Engineer: The target is human lysosomal thioesterase PPT2: SYKPVIVVHGLFDSSYSFRHLLEYINETHPGTVVTVLDLFDGRESLRPLWEQVQGFREAVVPIMAKAPQGVHLICYSQGGLVCRALLSVMDDHNVDSFISLSSPQMGQYGDTDYLKWLFPTSMRSNLYRICYSPWGQEFSICNYWHDPHHDDLYLNASSFLALINGERDHPNATVWRKNFLRVGHLVLIGGPDDGVITPWQSSFFGFYDANETVLEMEEQLVYLRDSFGLKTLLARGAIVRCPMAGISHTAWHSNRTLYETCIEPWLS

The starting antibody Fv is: VH: QVQLVQSGAEVKKPGSSVKVSCKASGGTFSSYAISWVRQAPGQGLEYLGYIIPIFGTANYNEKFKGRVTITADKSTSTAYMELSSLRSEDTAVYYCARVDWDEFGSYGMDVWGQGTMVTVSS VL: DVVMTQSPLSLPVTLGQPASISCRSSQSLVYSDGNTYLNWFQQRPGQSPRRLIYKVSDRDSGVPDRFSGSGSGTDFTLKISRVEAEDVGVYYCMQGTHWPYTFGQGTKLEIK

Modelled complex:
Amino acid sequence: SYKPVIVVHGLFDSSYSFRHLLEYINETHPGTVVTVLDLFDGRESLRPLWEQVQGFREAVVPIMAKAPQGVHLICYSQGGLVCRALLSVMDDHNVDSFISLSSPQMGQYGDTDYLKWLFPTSMRSNLYRICYSPWGQEFSICNYWHDPHHDDLYLNASSFLALINGERDHPNATVWRKNFLRVGHLVLIGGPDDGVITPWQSSFFGFYDANETVLEMEEQLVYLRDSFGLKTLLARGAIVRCPMAGISHTAWHSNRTLYETCIEPWLS
Amino acid sequence: QVQLVQSGAEVKKPGSSVKVSCKASGGTFSSYAISWVRQAPGQGLEYLGYIIPIFGTANYNEKFKGRVTITADKSTSTAYMELSSLRSEDTAVYYCARVDWDEFGSYGMDVWGQGTMVTVSS
Amino acid sequence: DVVMTQSPLSLPVTLGQPASISCRSSQSLVYSDGNTYLNWFQQRPGQSPRRLIYKVSDRDSGVPDRFSGSGSGTDFTLKISRVEAEDVGVYYCMQGTHWPYTFGQGTKLEIK
Repeated sequence: SYKPVIVVHGLFDSSYSFRHLLEYINETHPGTVVTVLDLFDGRESLRPLWEQVQGFREAVVPIMAKAPQGVHLICYSQGGLVCRALLSVMDDHNVDSFISLSSPQMGQYGDTDYLKWLFPTSMRSNLYRICYSPWGQEFSICNYWHDPHHDDLYLNASSFLALINGERDHPNATVWRKNFLRVGHLVLIGGPDDGVITPWQSSFFGFYDANETVLEMEEQLVYLRDSFGLKTLLARGAIVRCPMAGISHTAWHSNRTLYETCIEPWLS
Repeated sequence: QVQLVQSGAEVKKPGSSVKVSCKASGGTFSSYAISWVRQAPGQGLEYLGYIIPIFGTANYNEKFKGRVTITADKSTSTAYMELSSLRSEDTAVYYCARVDWDEFGSYGMDVWGQGTMVTVSS
Repeated sequence: DVVMTQSPLSLPVTLGQPASISCRSSQSLVYSDGNTYLNWFQQRPGQSPRRLIYKVSDRDSGVPDRFSGSGSGTDFTLKISRVEAEDVGVYYCMQGTHWPYTFGQGTKLEIK
């Protein structure tokens, strides 16, 4: 039988968004138990990411306990950051495939479609003033905002991303790395037509330098220093990169070709 | 120059709700936070929560969870605080205050409203 | 929650003499960015609070230079070098580093 699948949603999202994904899994992997976690829905997805990590941790423990052979995670958008932090803080997780579905793994810097929707005037050059403060870090979008023009502020004020990436010292960093490395596969999914994740290469651990030139995963300090295990995972053959063009941010979980190409092979 | 003007005093019965408004003039309303702080008669200051209007959501003190709702209307530059299931111990002056993110990093309640007295009595 | 403890709670002072108010926090107020989000407020009778000092020692616009703030970590002090009649009121420290943000109990300054 197939390992259970746990699904974690993103910013301003809910469990309903994954109905097509559930259909695809049922068709190709009949009998698979799929749980779409219904926590931190809608506006609650703006709660601090560490609060979300704690809530999702409590929800996944009984599921993992019932499946000693292991589970798979499919984590969408902001949810991919929640899941990566889960894998770092849980010394007893049994995750085989961690499938990161268009997640801002190295952060977000852009006038994205949903920021433009909320704020018609461009805010990306000024959002650092709000986000890099104790008051702003109480909101999830600020927890992974990564302004390449204010990297010193990011490194010192980020309460989440700079810590889970090992970009700022933390007493648990060694343990977090050890825990994360217990994952069987890291499946990275994203593409140039996403329209929200900026740069889209953040889904593959790429990000801007100070000139807004994208440096790929292997050029990042966190990779080169193996801060949380990326270099080790790559050397182990455990990282799968599955880019796909032509898919907008809200379509990743409802595209059959994407599912068959990038997700299905990893749901053993 | 930012000014904060609050709605007038209210007398309420236990079990009812009150909604206090805080209208901002000057500055860019969406570029700062609005905090809500209360002061019972002869007592100190107590922080209720704050809203960042550009995110459209608030952060609440757990002590008031489920009873306080903080919202903002960007089109009128007005923040609101609503407290439900009122008790006599909720009698207090309720203040709104701006939290500014200027280039000098002042981050604090630099501009305060005049206060709104809410009296809860039978 | 971070507990903010002020001393003294009542401070009678002779006009023209210095005054000093202590504030202690139950944990360090140094944020990861190196800043210490410790504020001082003055509340005159019947009025809204007014911010005097932010980030430990930075004086707000229009605040007389006789007010100064100092301290680090968990221990902070507000000083008034020469108390004037207009300084009567209650003084509060507040921390903005750890949510939920909290105030000291207040120090009532009076002219004796």

How does it sit?

Analyst: Heavy-chain I52, I54 and F55 in CDR-H2 cover a hydrophobic patch including target F119, I130 and F139, while heavy-chain Y50 and V99 flank target W135. CDR-L1 reaches target P134 and N156. Numbering is sequential along each chain. Every structure and binding outcome here is predicted, with nothing measured.

Engineer: What does heavy-chain W101Y+S106Y do?

Analyst: It ranks about level, so the baseline stays. In CDR-H3, the smaller Y101 keeps target R129 but loses I130 and a hydrogen bond to S133. Heavy-chain Y106 reaches target I130, S133 and W135, perhaps compensating.

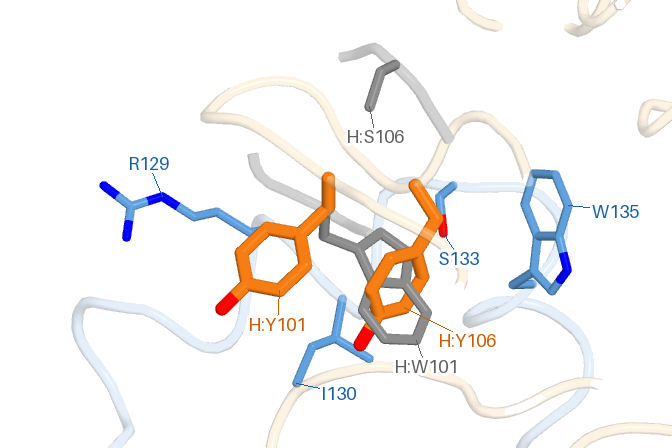
Heavy-chain W101Y+S106Y near target R129, I130, S133 and W135, with old side chains gray, new ones orange and target residues blue. The close-ups each come from a single predicted structure, whose polar contacts are dashed; the description keeps to bonds found in a majority of the models.

Engineer: And heavy-chain N59H+W101Y?

Analyst: Predicted affinity is essentially unchanged, and neither mutation is kept. H59 in CDR-H2 adds a hydrogen bond to target E138 and touches F139, while heavy-chain Y101 again holds only target R129.

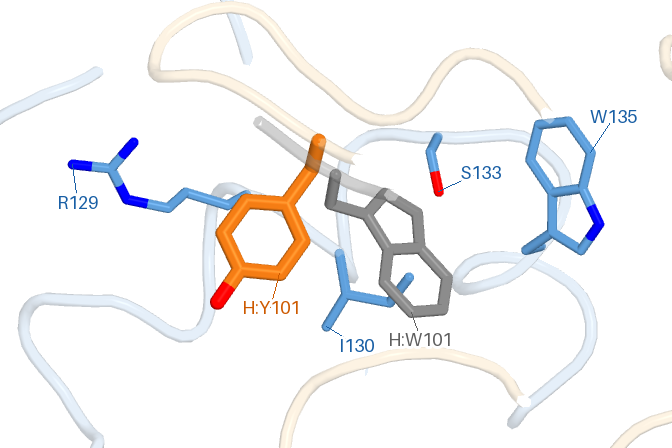
Heavy-chain W101Y beside target R129, I130, S133 and W135.

Engineer: What about heavy-chain S35H+W101Y?

Analyst: That variant ranks far lower and is dropped. Heavy-chain Y101 retains target R129 and I130, and CDR-H1 position 35 only grazes target W135 either way. Histidine may crowd the antibody's interior, but the contacts don't explain the fall.

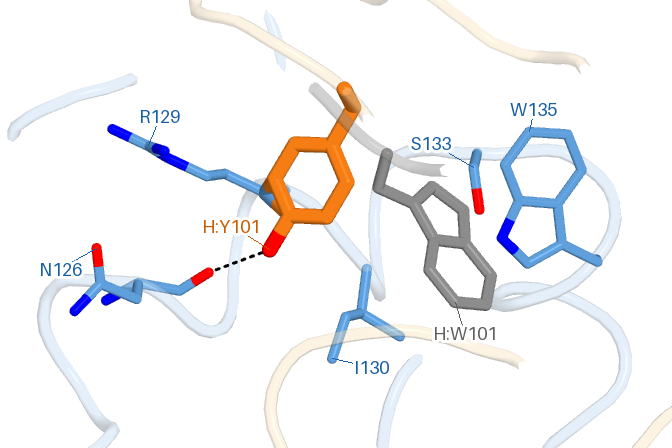
Heavy-chain W101Y with target N126, R129, I130, S133 and W135.

Engineer: And heavy-chain W101Y + light-chain T97R?

Analyst: Predicted affinity rises, making this the baseline. Heavy-chain Y101 keeps only target R129, and light-chain R97 in CDR-L3 scarcely reaches target P134. Elsewhere, heavy-chain S30 and K74 gain target F119, and heavy-chain I54 gains target L127. A shift in seating may help, though neither mutation is isolated.

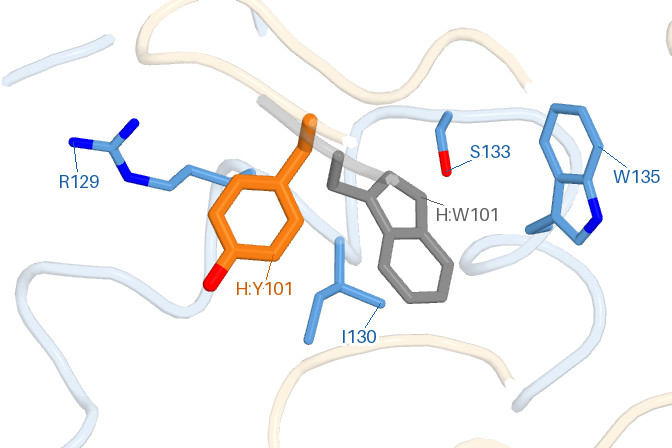
Heavy-chain W101Y facing target R129, I130, S133 and W135.

Engineer: From there, heavy-chain Y107F + light-chain R97T?

Analyst: It is inferior by the score, so the baseline holds. F107 in CDR-H3 settles against target W135, which tyrosine only brushes. However, heavy-chain I54 and K74 lose target L127 and F119 respectively, and light-chain Y101 loses a hydrogen bond to the target P134 backbone. Those losses may outweigh the gain.

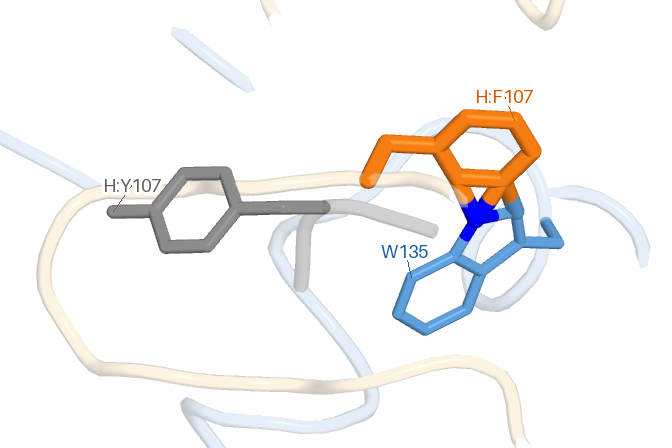
Heavy-chain Y107F beside target W135.

Engineer: How about heavy-chain T57A + light-chain R97T?

Analyst: It probably ranks lower and is set aside. The shorter A57 in CDR-H2 keeps target F139 but loses L46, and light-chain Y31 loses its packing and hydrogen bond with target A157. Either mutation could be responsible.

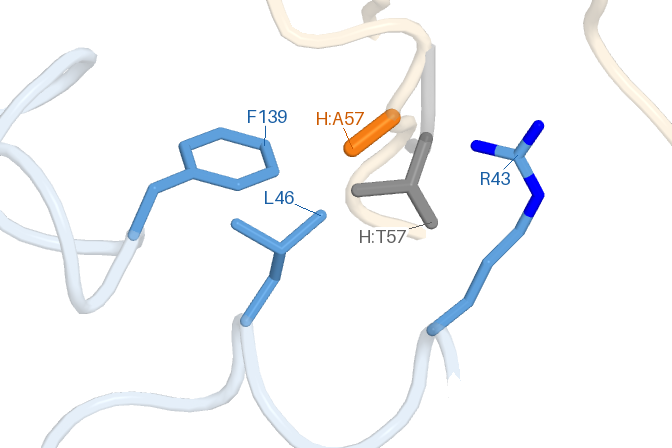
Heavy-chain T57A near target R43, L46 and F139.

Engineer: And heavy-chain A58V + light-chain R97T?

Analyst: This variant is predicted to bind far more weakly and is discarded. In the baseline, heavy-chain A58 only skims target F139. The variant cannot be placed reliably on the target, so contacts offer no explanation.

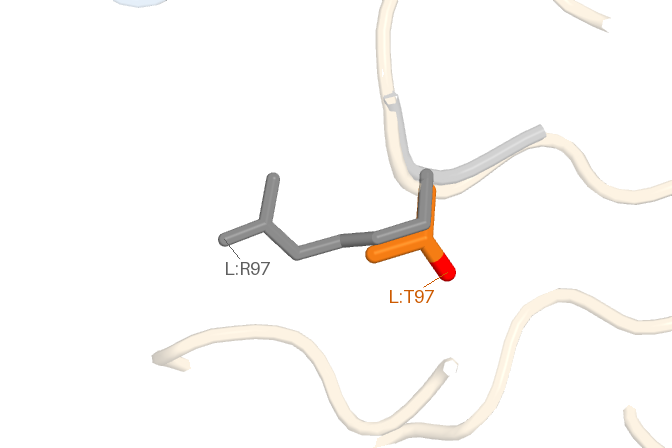
Light-chain R97T, with the old binder laid onto the new pose.

Engineer: What of heavy-chain Y50W + light-chain R97T?

Analyst: Predicted affinity falls sharply, and the baseline stands. Heavy-chain Y50 lies against target W135 and F139 and hydrogen-bonds to the W135 backbone. Tryptophan is bulkier and lacks the hydroxyl, which might spoil that fit, but the variant's placement is too uncertain to tell.

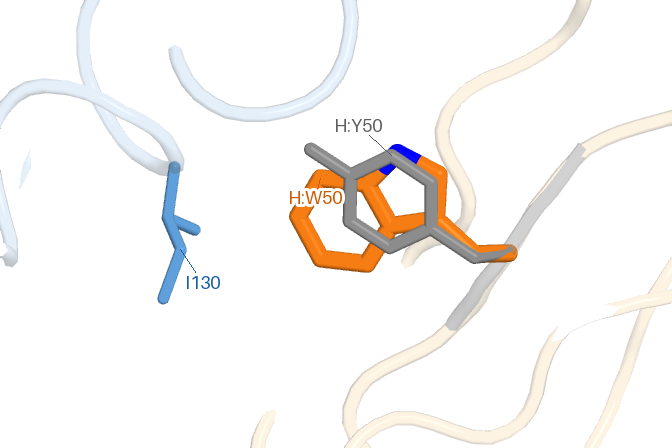
Heavy-chain Y50W near target I130, with the old binder laid onto the new pose.

Engineer: And heavy-chain T57A + light-chain Y31W+Y101R?

Analyst: It ranks slightly higher, and all three carry forward. Light-chain W31 gives up a hydrogen bond to target A157 but spreads its larger ring onto target Y132, S133 and Q137. Light-chain R101 stays against target W135 and trades hydrogen bonds to the target backbone for a salt bridge with E138. Heavy-chain A57 retains both target L46 and F139 here. Broader packing and charge pairing plausibly contribute.

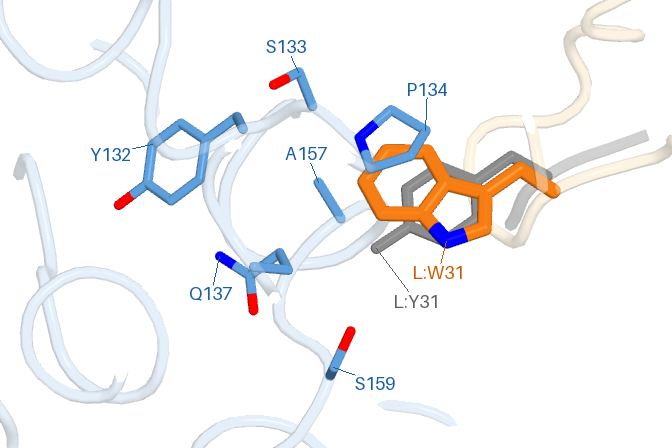
Light-chain Y31W among target Y132, S133, P134, Q137 and A157.

Engineer: What about heavy-chain I54L+A57M+Y101E + light-chain W31M+D33Q?

Analyst: The set is predicted to diminish binding slightly and is not kept. Heavy-chain L54 swaps target M123 for L115, heavy-chain M57 adds target R47, and light-chain Q33 engages target N156 and R168. Meanwhile, heavy-chain E101 loses target R129 despite their opposite charges, and light-chain M31 loses target Y132 and Q137. Removing two aromatic rings may cost more than the additions return.

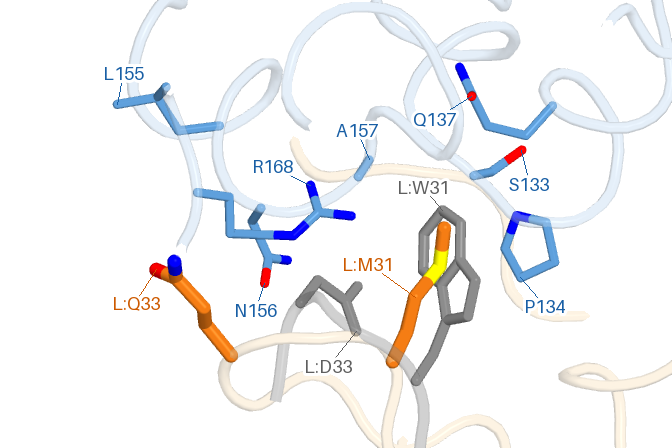
Light-chain W31M+D33Q near target S133, P134, Q137, N156, A157 and R168.

Engineer: And heavy-chain Y101F+D102G+F104Y + light-chain S32R+R97T?

Analyst: It is superior by the score and becomes the baseline. Heavy-chain F101 extends from target R129 to I130, S133 and W135, perhaps settling closer without the hydroxyl, and heavy-chain Y107 gains target S133 through W135. Light-chain R32 moves its hydrogen bond from the target N156 backbone to that of A157 and meets S159, though it approaches the likewise positive target R168. The other three mutated residues make little or no contact, and no single mutation can take the credit.

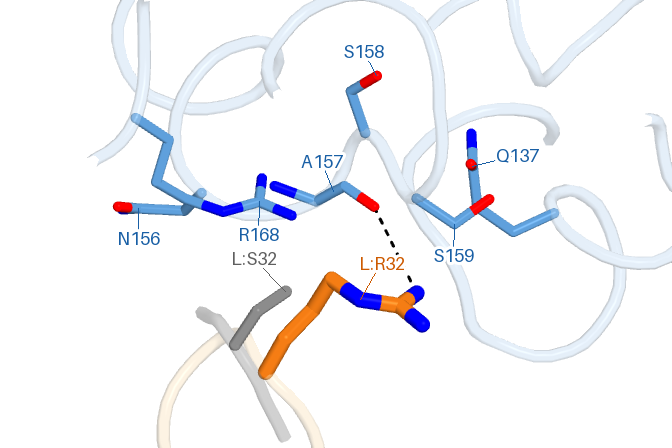
Light-chain S32R beside target N156, A157, S159 and R168.

Engineer: What does heavy-chain A58V+G102D do?

Analyst: The ranking hardly moves, and the baseline stays. V58 only brushes target R47 and F139, as heavy-chain D102 does target R129. Valine is tolerated here, so its earlier showing seems to depend on the surrounding sequence.

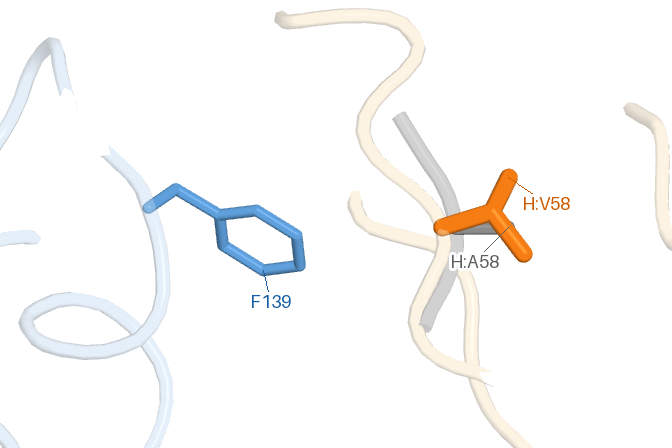
Heavy-chain A58V near target F139.

Engineer: And heavy-chain G56E+G102D + light-chain G34S?

Analyst: Predicted affinity holds roughly steady, and none is adopted. Heavy-chain position 56 hydrogen-bonds to target R43 through its own backbone, which glutamate preserves. Heavy-chain D102 remains marginal, and light-chain S34 finds no lasting contact.

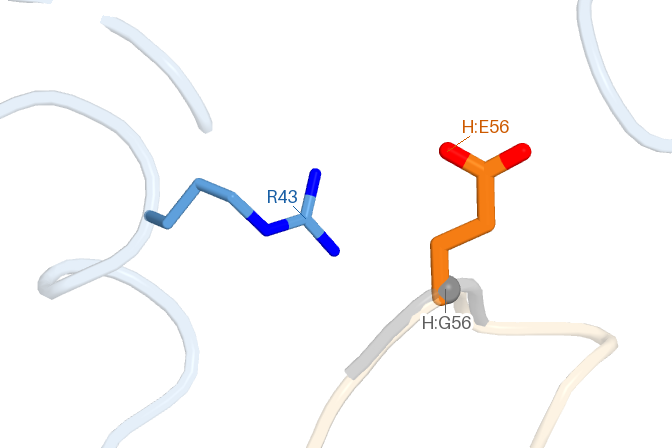
Heavy-chain G56E beside target R43.

Engineer: How about heavy-chain S31N+G102D?

Analyst: It is about even with the baseline, which remains. N31 in CDR-H1 only skims target M123 and I130, and heavy-chain D102 still just grazes target R129, so both positions appear peripheral.

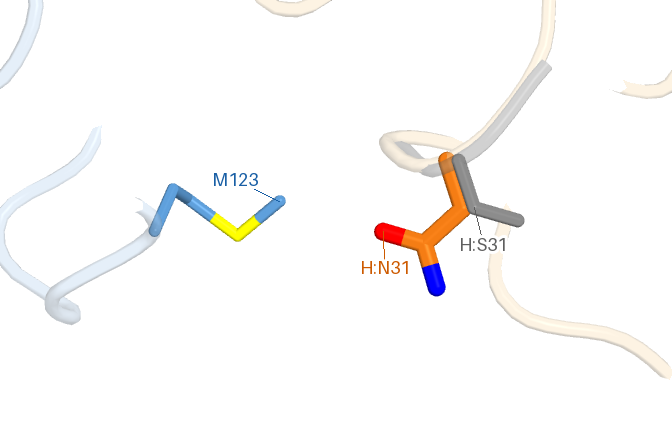
Heavy-chain S31N near target M123.

Engineer: Which design is best overall?

Analyst: The one with heavy-chain T57A+W101F+D102G+F104Y and light-chain Y31W+S32R+Y101R, which ranks far higher than the start and has a confidently predicted interface: VH: QVQLVQSGAEVKKPGSSVKVSCKASGGTFSSYAISWVRQAPGQGLEYLGYIIPIFGAANYNEKFKGRVTITADKSTSTAYMELSSLRSEDTAVYYCARVDFGEYGSYGMDVWGQGTMVTVSS VL: DVVMTQSPLSLPVTLGQPASISCRSSQSLVWRDGNTYLNWFQQRPGQSPRRLIYKVSDRDSGVPDRFSGSGSGTDFTLKISRVEAEDVGVYYCMQGTHWPRTFGQGTKLEIK

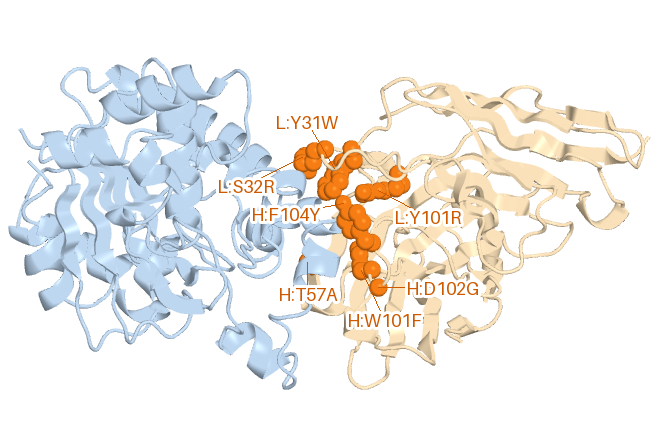
The final complex, with the target pale blue, the binder pale orange and side chains that differ from the start as orange spheres.

Engineer: So what does this target want from a binder?

Analyst: The predictions favor hydrophobic and aromatic cover with a few polar anchors. Heavy-chain I52, I54 and F55 fill the patch around target F119, I130 and F139. Heavy-chain Y50, F101 and Y107 surround target W135, with Y50 also supplying hydrogen bonds. A broad ring at light-chain 31 suits the surface around target P134, arginine at light-chain 101 pairs with target E138, and light-chain R32 reaches the target A157 backbone.

Heavy-chain 31, 56 and 102 appear tolerant, and arginine at light-chain 97 is dispensable in the final design. The predictions disfavor variants with histidine at heavy-chain 35, tryptophan at heavy-chain 50 or, mildly, no rings at heavy-chain 101 and light-chain 31. Because the mutations come in groups, each preference remains an inference.